Reshaping a helical minibinder against a Kribbella DUF6036 protein

The surface covered by the binder was a strip of helices and loops on the DUF6036 domain-containing protein from Kribbella. It combined hydrophobic side chains, exposed backbone groups and an acidic loop, and the 91-residue minibinder laid its second helix along it. All structures and binding outcomes here came from computational prediction, and none was measured experimentally.

Target sequence: MSHGTPGRVPVVLNKAEILDHLTELADELAGRSLSCRLVVVGGSYLALHDLRESTADVDSLTRLTKEVKSVVRQVGERHGLKASWLNDSAAMFSPAGLDLDNCEVVYEHSHLTVLCPPAQQIFLMKLLASRAPDHDDMIALWPRCGFVSAPAAVDAYYLAYPFEEHDPFLVDYVQQIAELAGG

Starting binder sequence: NMMERFFKLMDEVEENPELREDLIFMLMRLRGRMYRKIFKNKDPEKLAKFEKKYEKADEIYLELLEILSEDDVDFDEFNKVFDEFIKEVSK

Computed backbone of the complex, before any changes:
Amino acid sequence: MSHGTPGRVPVVLNKAEILDHLTELADELAGRSLSCRLVVVGGSYLALHDLRESTADVDSLTRLTKEVKSVVRQVGERHGLKASWLNDSAAMFSPAGLDLDNCEVVYEHSHLTVLCPPAQQIFLMKLLASRAPDHDDMIALWPRCGFVSAPAAVDAYYLAYPFEEHDPFLVDYVQQIAELAGG
Amino acid sequence: NMMERFFKLMDEVEENPELREDLIFMLMRLRGRMYRKIFKNKDPEKLAKFEKKYEKADEIYLELLEILSEDDVDFDEFNKVFDEFIKEVSK
């Protein structure tokens, strides 16, 4: 790559790679008589639903045990991924009203089940974070969410994060996303 | 005010490490609130300029998260990098 640089290009994961690594993880868990149920969110939701080509990591709302993190690290090392390619850093941002009965199963193995929340909750977590990549992701998600309007999405946001102070600019931000998404 | 609550939480985390996740959550919310303000202006040329500016701010933000992720957090370093972040988003 560049002169003097460690030679590391940001490693990204496409849908097929995510599923392959989850299968390897599941097999390793099985070998250790461990089982795991994950609720995944973030960019991996979009990659798994063909809304985005790739993501930097797989974010989980489910807290990972030390034993599971060790297996995650092993799988990552075999593929040149960071130790936290699957991580639980998103757990602290879980929206109120998350209901496992409403989640979609996106991967199933005897020792590993992976779920995704409905698109609305993915949108609301990205609205909380509001990073530059989240802006494009929210445009892509908008048609799946079924919000009747930007004010309705903002109402849902404050129900999901009831401790949030009123942000007078939030509805304008969401309205722009809706307009860019067609509507 | 969210900034006042952030600084109060920063002071508490040094003595109460269990509050680290709350600080990370507040930092994310503070950053998101600042970023979303740029979209109040519907001028596409201004939006493009602000997005470029925020690439630098995002790099500094990620450094803040990295400092907070260490087993033994260096709060002196965090404060210095946080001052850089505020400078970047204020210009």

At the start, binder Glu21 formed a salt bridge with target Arg63, while binder Ile24, Phe25 and Met28 covered a hydrophobic patch of target Met92, Phe93, Leu128 and Ala129. Further along the helix, arginines supplied hydrogen bonds and salt bridges, and aromatic rings rested on the target. This design served as the current lead until a variant surpassed it. Every swap below is in the binder.

The first variant carried M2E in helix 1, where the methionine grazed target Glu165. Predicted binding was weaker. The new glutamate lay against Glu165, and binder Arg31 lost its hydrogen bond to the target's Ser130 backbone. Repulsion between the neighboring acids probably contributed.

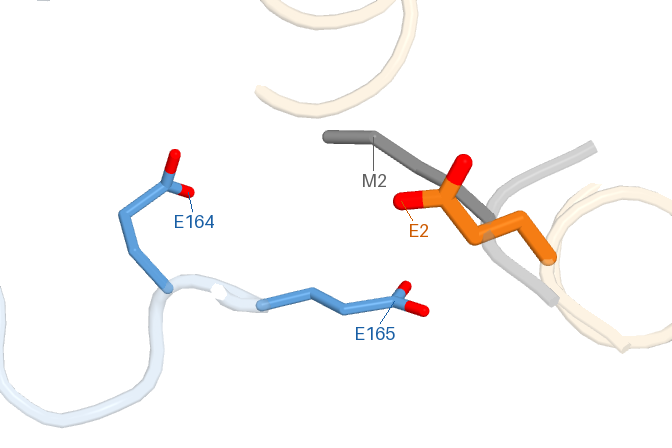
M2E beside target Glu164 and Glu165, with the old side chain gray, the new one orange and target residues blue. Here and below, any dashes link polar atoms that lie close in one sampled model; the text goes by what most predictions agree on, which may be fewer bonds.

The next variant combined F25L, K40S and Y61L. In helix 2, Phe25 had rested on target Phe93 and Leu128, and Lys40 on target Phe169; Tyr61 in helix 3 had brushed target Arg131. The set was computed to be unfavorable. Leu25 reached only Phe93, Ser40 shifted to target Asp172 and Tyr173, and Leu61 had no lasting contact. Binder Met28 also lost Leu128, so thinner coverage of the hydrophobic patch was one plausible cause.

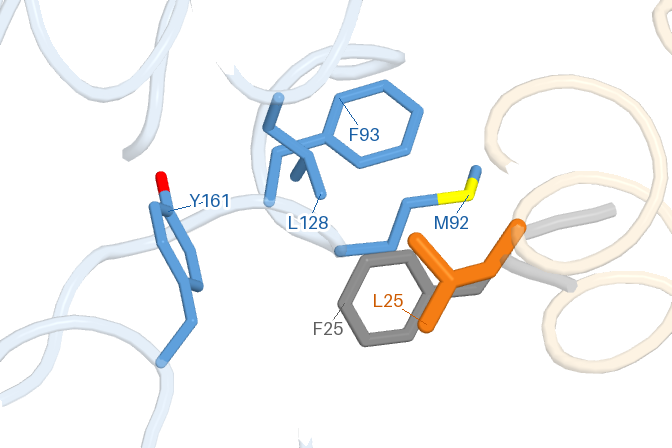
F25L with target Met92, Phe93, Leu128 and Tyr161.

N1E, R5H and F25V changed two residues near the binder's N-terminus that skimmed target Glu165, plus the ring over target Phe93 and Leu128. Predicted affinity fell. Glu1 still skimmed Glu165, His5 did not, and Val25 touched target Met92 and Phe93 but missed Leu128. Either the shorter side chain or the loss of positive charge near the acidic loop could have been responsible.

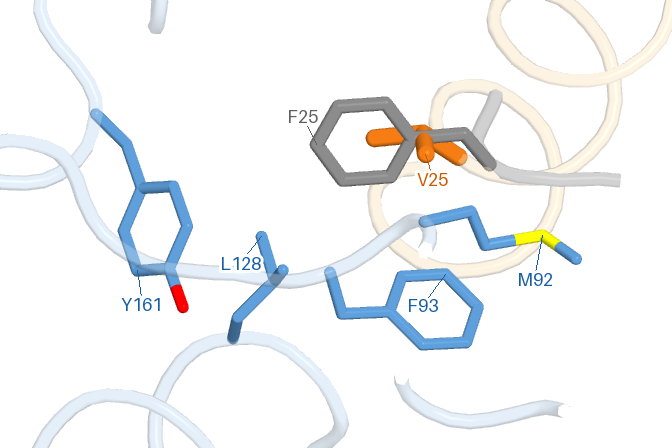
F25V with target Met92, Phe93, Leu128 and Tyr161.

E21K, R31E and F39W were tried together. Glu21 had paired with target Arg63, Arg31 had hydrogen-bonded to the backbone of target Ala129 and Ser130, and Phe39 had lain against target His135, Tyr173 and Gln176. The variant was predicted to destabilize the complex greatly, and it could not be placed reliably. Lysine would face a like charge, glutamate cannot donate arginine's hydrogen bonds, and tryptophan needs more room, so all three were suspects.

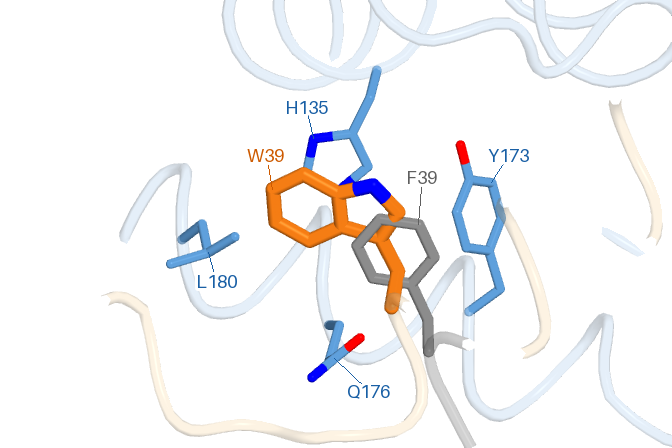
F39W with target His135, Tyr173, Gln176 and Leu180.

Y35E, R36E and K37R altered consecutive residues of helix 2. Tyr35 had covered target Ser130, Arg131 and Ala132, and Lys37 had touched target Phe169. Arg36 had hydrogen-bonded to target Ser130 and the Leu127 backbone, formed a salt bridge with Asp167, and leaned on Leu170 and Tyr173. Predicted binding was far weaker, with no dependable binding geometry. An acid in place of Asp167's partner was a likely problem, though losing the tyrosine ring may also have mattered.

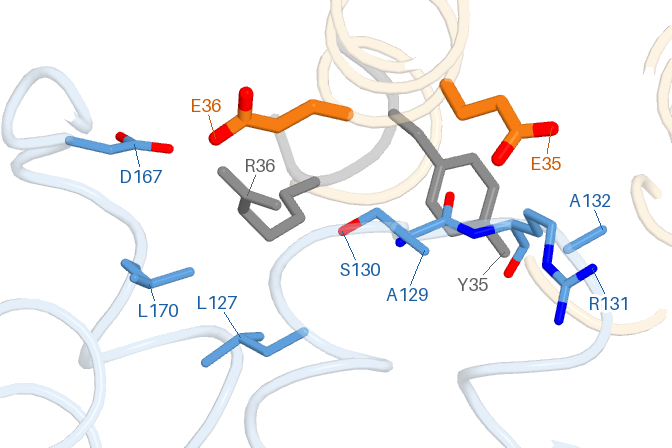
R36E and Y35E with target Leu127, Ser130, Arg131, Ala132, Asp167 and Leu170.

Another variant brought together E21Y, R31K and R36H, replacing the partners of target Arg63, the Ala129 and Ser130 backbone, and Asp167. It was computed to be strongly unfavorable, and its position on the target was uncertain. Tyrosine cannot form a salt bridge, lysine lacks arginine's broad hydrogen-bonding head, and histidine is shorter and mostly neutral. Several polar links may have failed at once.

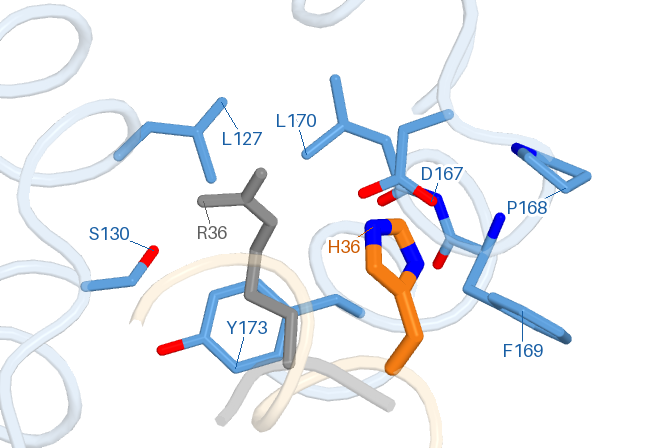
R36H, overlaid on the earlier design's pose, with target Leu127, Ser130, Asp167, Leu170 and Tyr173.

R5A alone trimmed a helix 1 arginine that had only marginal contact with target Glu165. Predicted affinity was lower. Ala5 made no persistent contact, and binder Arg33 no longer lay against target Asp167. The arginine may have offered a loose electrostatic attraction to the acidic loop.

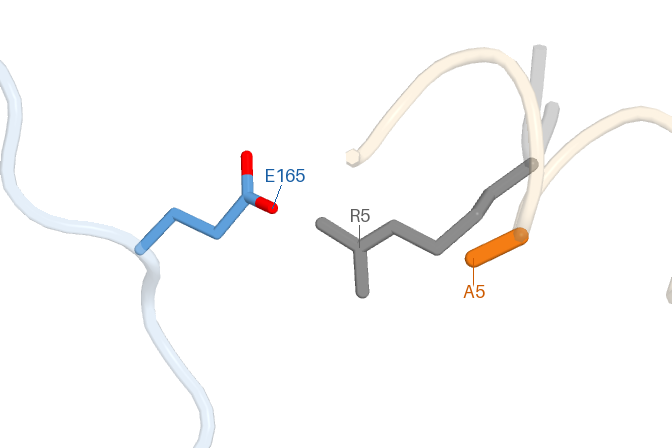
R5A beside target Glu165.

F25I, R33W and K40Q came next. Phe25 had covered target Phe93 and Leu128, Arg33 had touched target Asp167 and hydrogen-bonded to the His166 backbone, and Lys40 had met target Phe169. Predicted binding weakened sharply, leaving no trustworthy model of the contacts. Removing two positive charges near the acidic loop while shrinking a hydrophobic side chain could account for this.

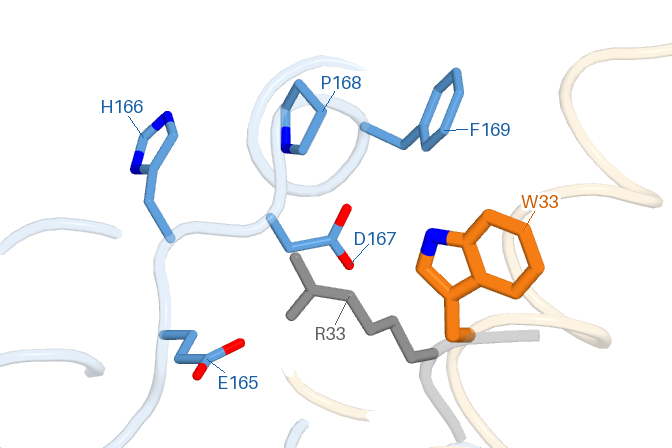
R33W with the target loop from Glu165 to Phe169.

L62F enlarged a helix 3 residue that had no regular contact with the target. The swap was predicted to destabilize the complex. Phe62 also stayed off the target, so the contacts offered no explanation; the ring may have disturbed the binder's own packing.

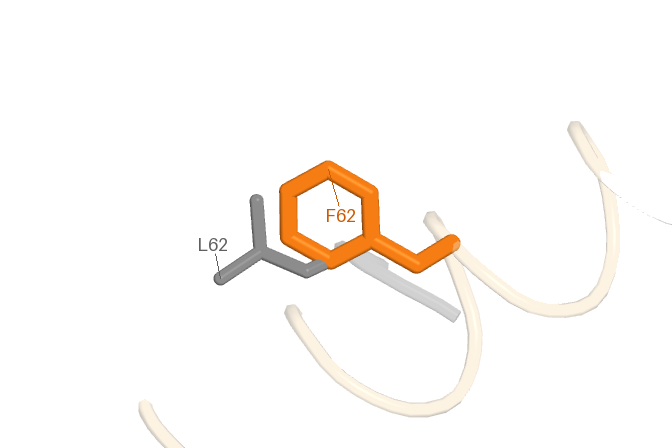
L62F, with no target residue near enough to be drawn.

I24V, F25A and R29V shortened three helix 2 side chains. Ile24 had touched target Met92, Phe25 had touched target Phe93 and Leu128, and Arg29 had lain on Leu128 while forming a salt bridge with target Glu164. Predicted affinity was much lower, and no arrangement of the complex was convincing. Together the swaps probably left too little bulk over the hydrophobic patch.

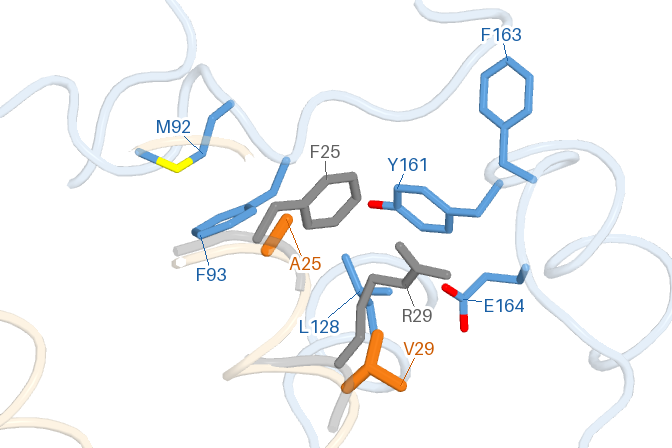
R29V and F25A, overlaid on the earlier design's pose, with target Met92, Phe93, Leu128 and Glu164.

In the variant with R33N, F39T and D58F, the old arginine had bonded to the target's His166 backbone, the phenylalanine had met target His135, Tyr173 and Gln176, and the helix 3 aspartate had grazed target Ala132. The combination was computed to be highly unfavorable. Its placement was unreliable, perhaps because asparagine and threonine lacked the reach of the residues they replaced, although the new ring could also have interfered.

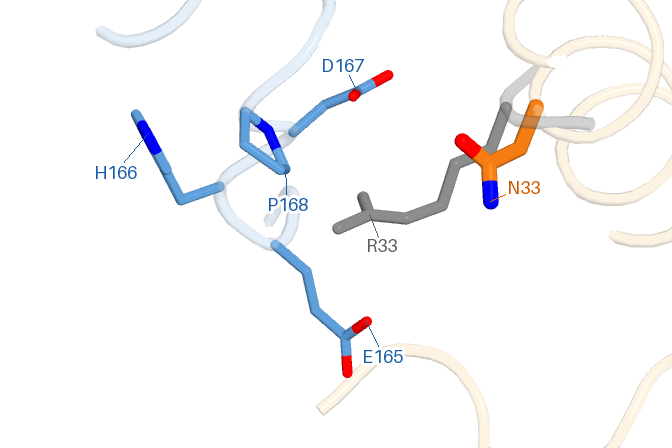
R33N with target Glu165, His166, Asp167 and Pro168.

N1L, R36Y and Y61F changed two residues in light contact with target Glu165 and Arg131, along with the arginine bridging target Leu127, Ser130 and Asp167. Predicted binding dropped steeply, and the binder's position was poorly defined. R36Y seemed the likeliest cause, since tyrosine cannot pair with an aspartate by charge.

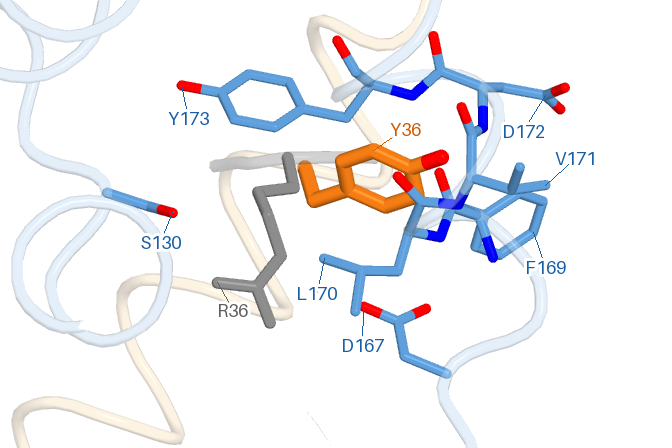
R36Y, overlaid on the earlier design's pose, with target Ser130, Asp167, Leu170 and Tyr173.

R36L was then tested by itself, at the residue that combined those polar links with packing against target Leu170 and Tyr173. It was predicted to destabilize the complex severely, again without a credible placement. Leucine offers hydrophobic surface but no charge or side-chain hydrogen bonds, which suggested that the site depended on arginine's guanidinium group. That reading also fitted the glutamate, histidine and tyrosine variants.

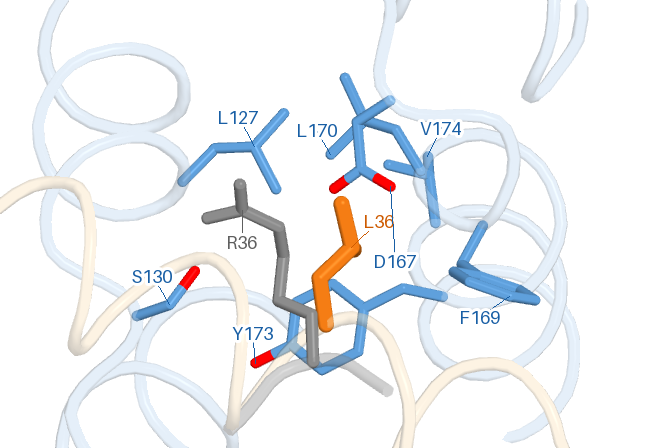
R36L, overlaid on the earlier design's pose, with target Leu127, Ser130, Asp167, Leu170 and Tyr173.

D58V, also alone, replaced the helix 3 aspartate that lightly touched target Ala132. Predicted binding was far stronger, and this variant became the current lead. Val58 made no consistent target contact, while binder Arg33 lost its bond to the His166 backbone and Lys37 lost its contact with target Phe169. The contacts thus did not explain the gain. Valine may have packed better within the binder or removed an awkwardly placed charge.

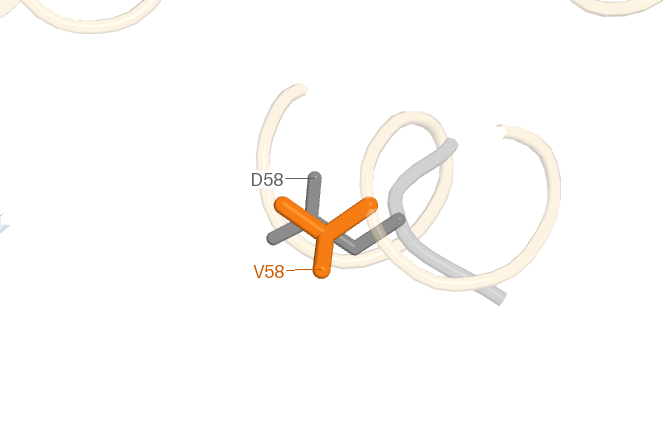
D58V, with the old binder overlaid on the new pose and no target residue near enough to be drawn.

R29V, K37R and S69D were added to that design. Arg29 had touched target Leu128 and formed a salt bridge with Glu164, whereas Lys37 and helix 3's Ser69 had no stable target contacts. Predicted affinity was higher, and all three swaps were carried into the current lead. Val29 still touched Glu164 without the salt bridge, and Arg37 and Asp69 stayed clear of the target. No new contact accounted for the gain, and no single swap could be credited. R29V and K37R had each appeared in an unfavorable set, showing how a group's result can obscure its members.

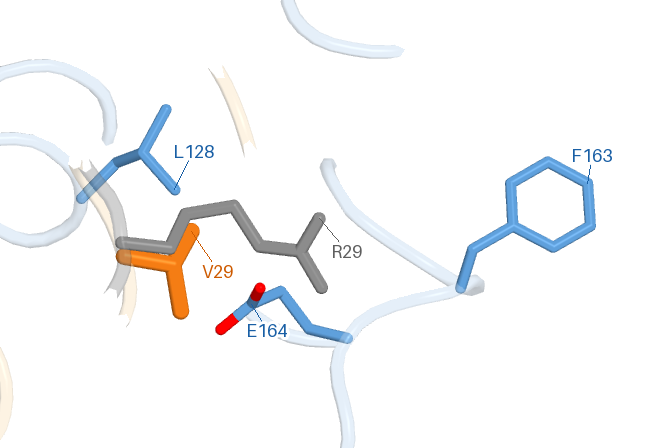
R29V with target Leu128, Phe163 and Glu164.

K40V followed, replacing the helix 2 lysine that rested on target Phe169. It was computed to be unfavorable relative to the current lead. Val40 touched target Phe169, Asp172 and Tyr173, but binder Tyr35 lost target His135. Lysine's positive charge may have suited the nearby acid better, consistent with the serine and glutamine variants.

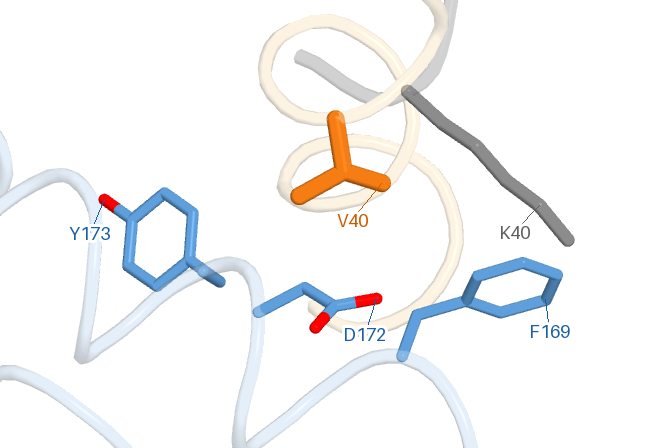
K40V with target Phe169, Asp172 and Tyr173.

The best design overall carried D58V, R29V, K37R and S69D. Its predicted binding was far stronger than the start's, and its interface was modelled with confidence.

Final binder sequence: NMMERFFKLMDEVEENPELREDLIFMLMVLRGRMYRRIFKNKDPEKLAKFEKKYEKAVEIYLELLEILDEDDVDFDEFNKVFDEFIKEVSK

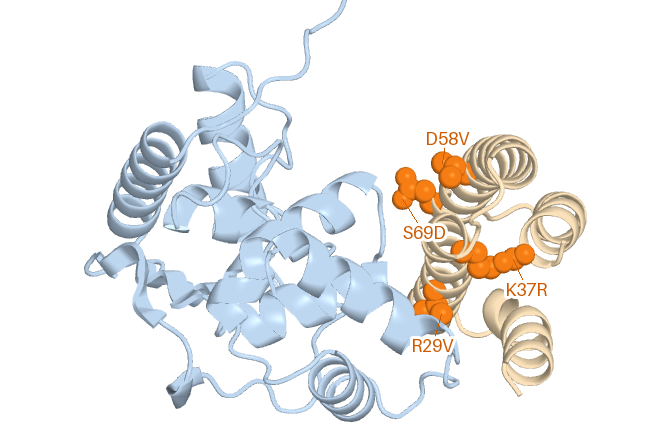
The whole final complex, with the target pale blue, the binder pale orange and side chains that differ from the start as orange spheres.

For this target, the predictions favored an interface carried by helix 2, most clearly with binder Arg36 joining target Leu127, Ser130 and Asp167. They also favored keeping binder Ile24, Phe25 and Met28 as hydrophobic bulk over target Met92, Phe93 and Leu128, and the rings of binder Tyr35 and Phe39 near target His135. Binder Glu21 paired with target Arg63, while binder Arg31 and Arg33 supplied hydrogen bonds to the target backbone. Apart from Arg36, support for these positions came from modelled contacts and grouped swaps.

Single swaps favored Arg5 and Lys40 near the target's acids and, most strongly, valine over aspartate at binder position 58. The salt bridge to target Glu164 appeared dispensable. The predictions argued against replacing Arg36, putting an acid beside target Glu165, shrinking Phe25 or enlarging Leu62, and more contacts did not by themselves mean stronger predicted binding.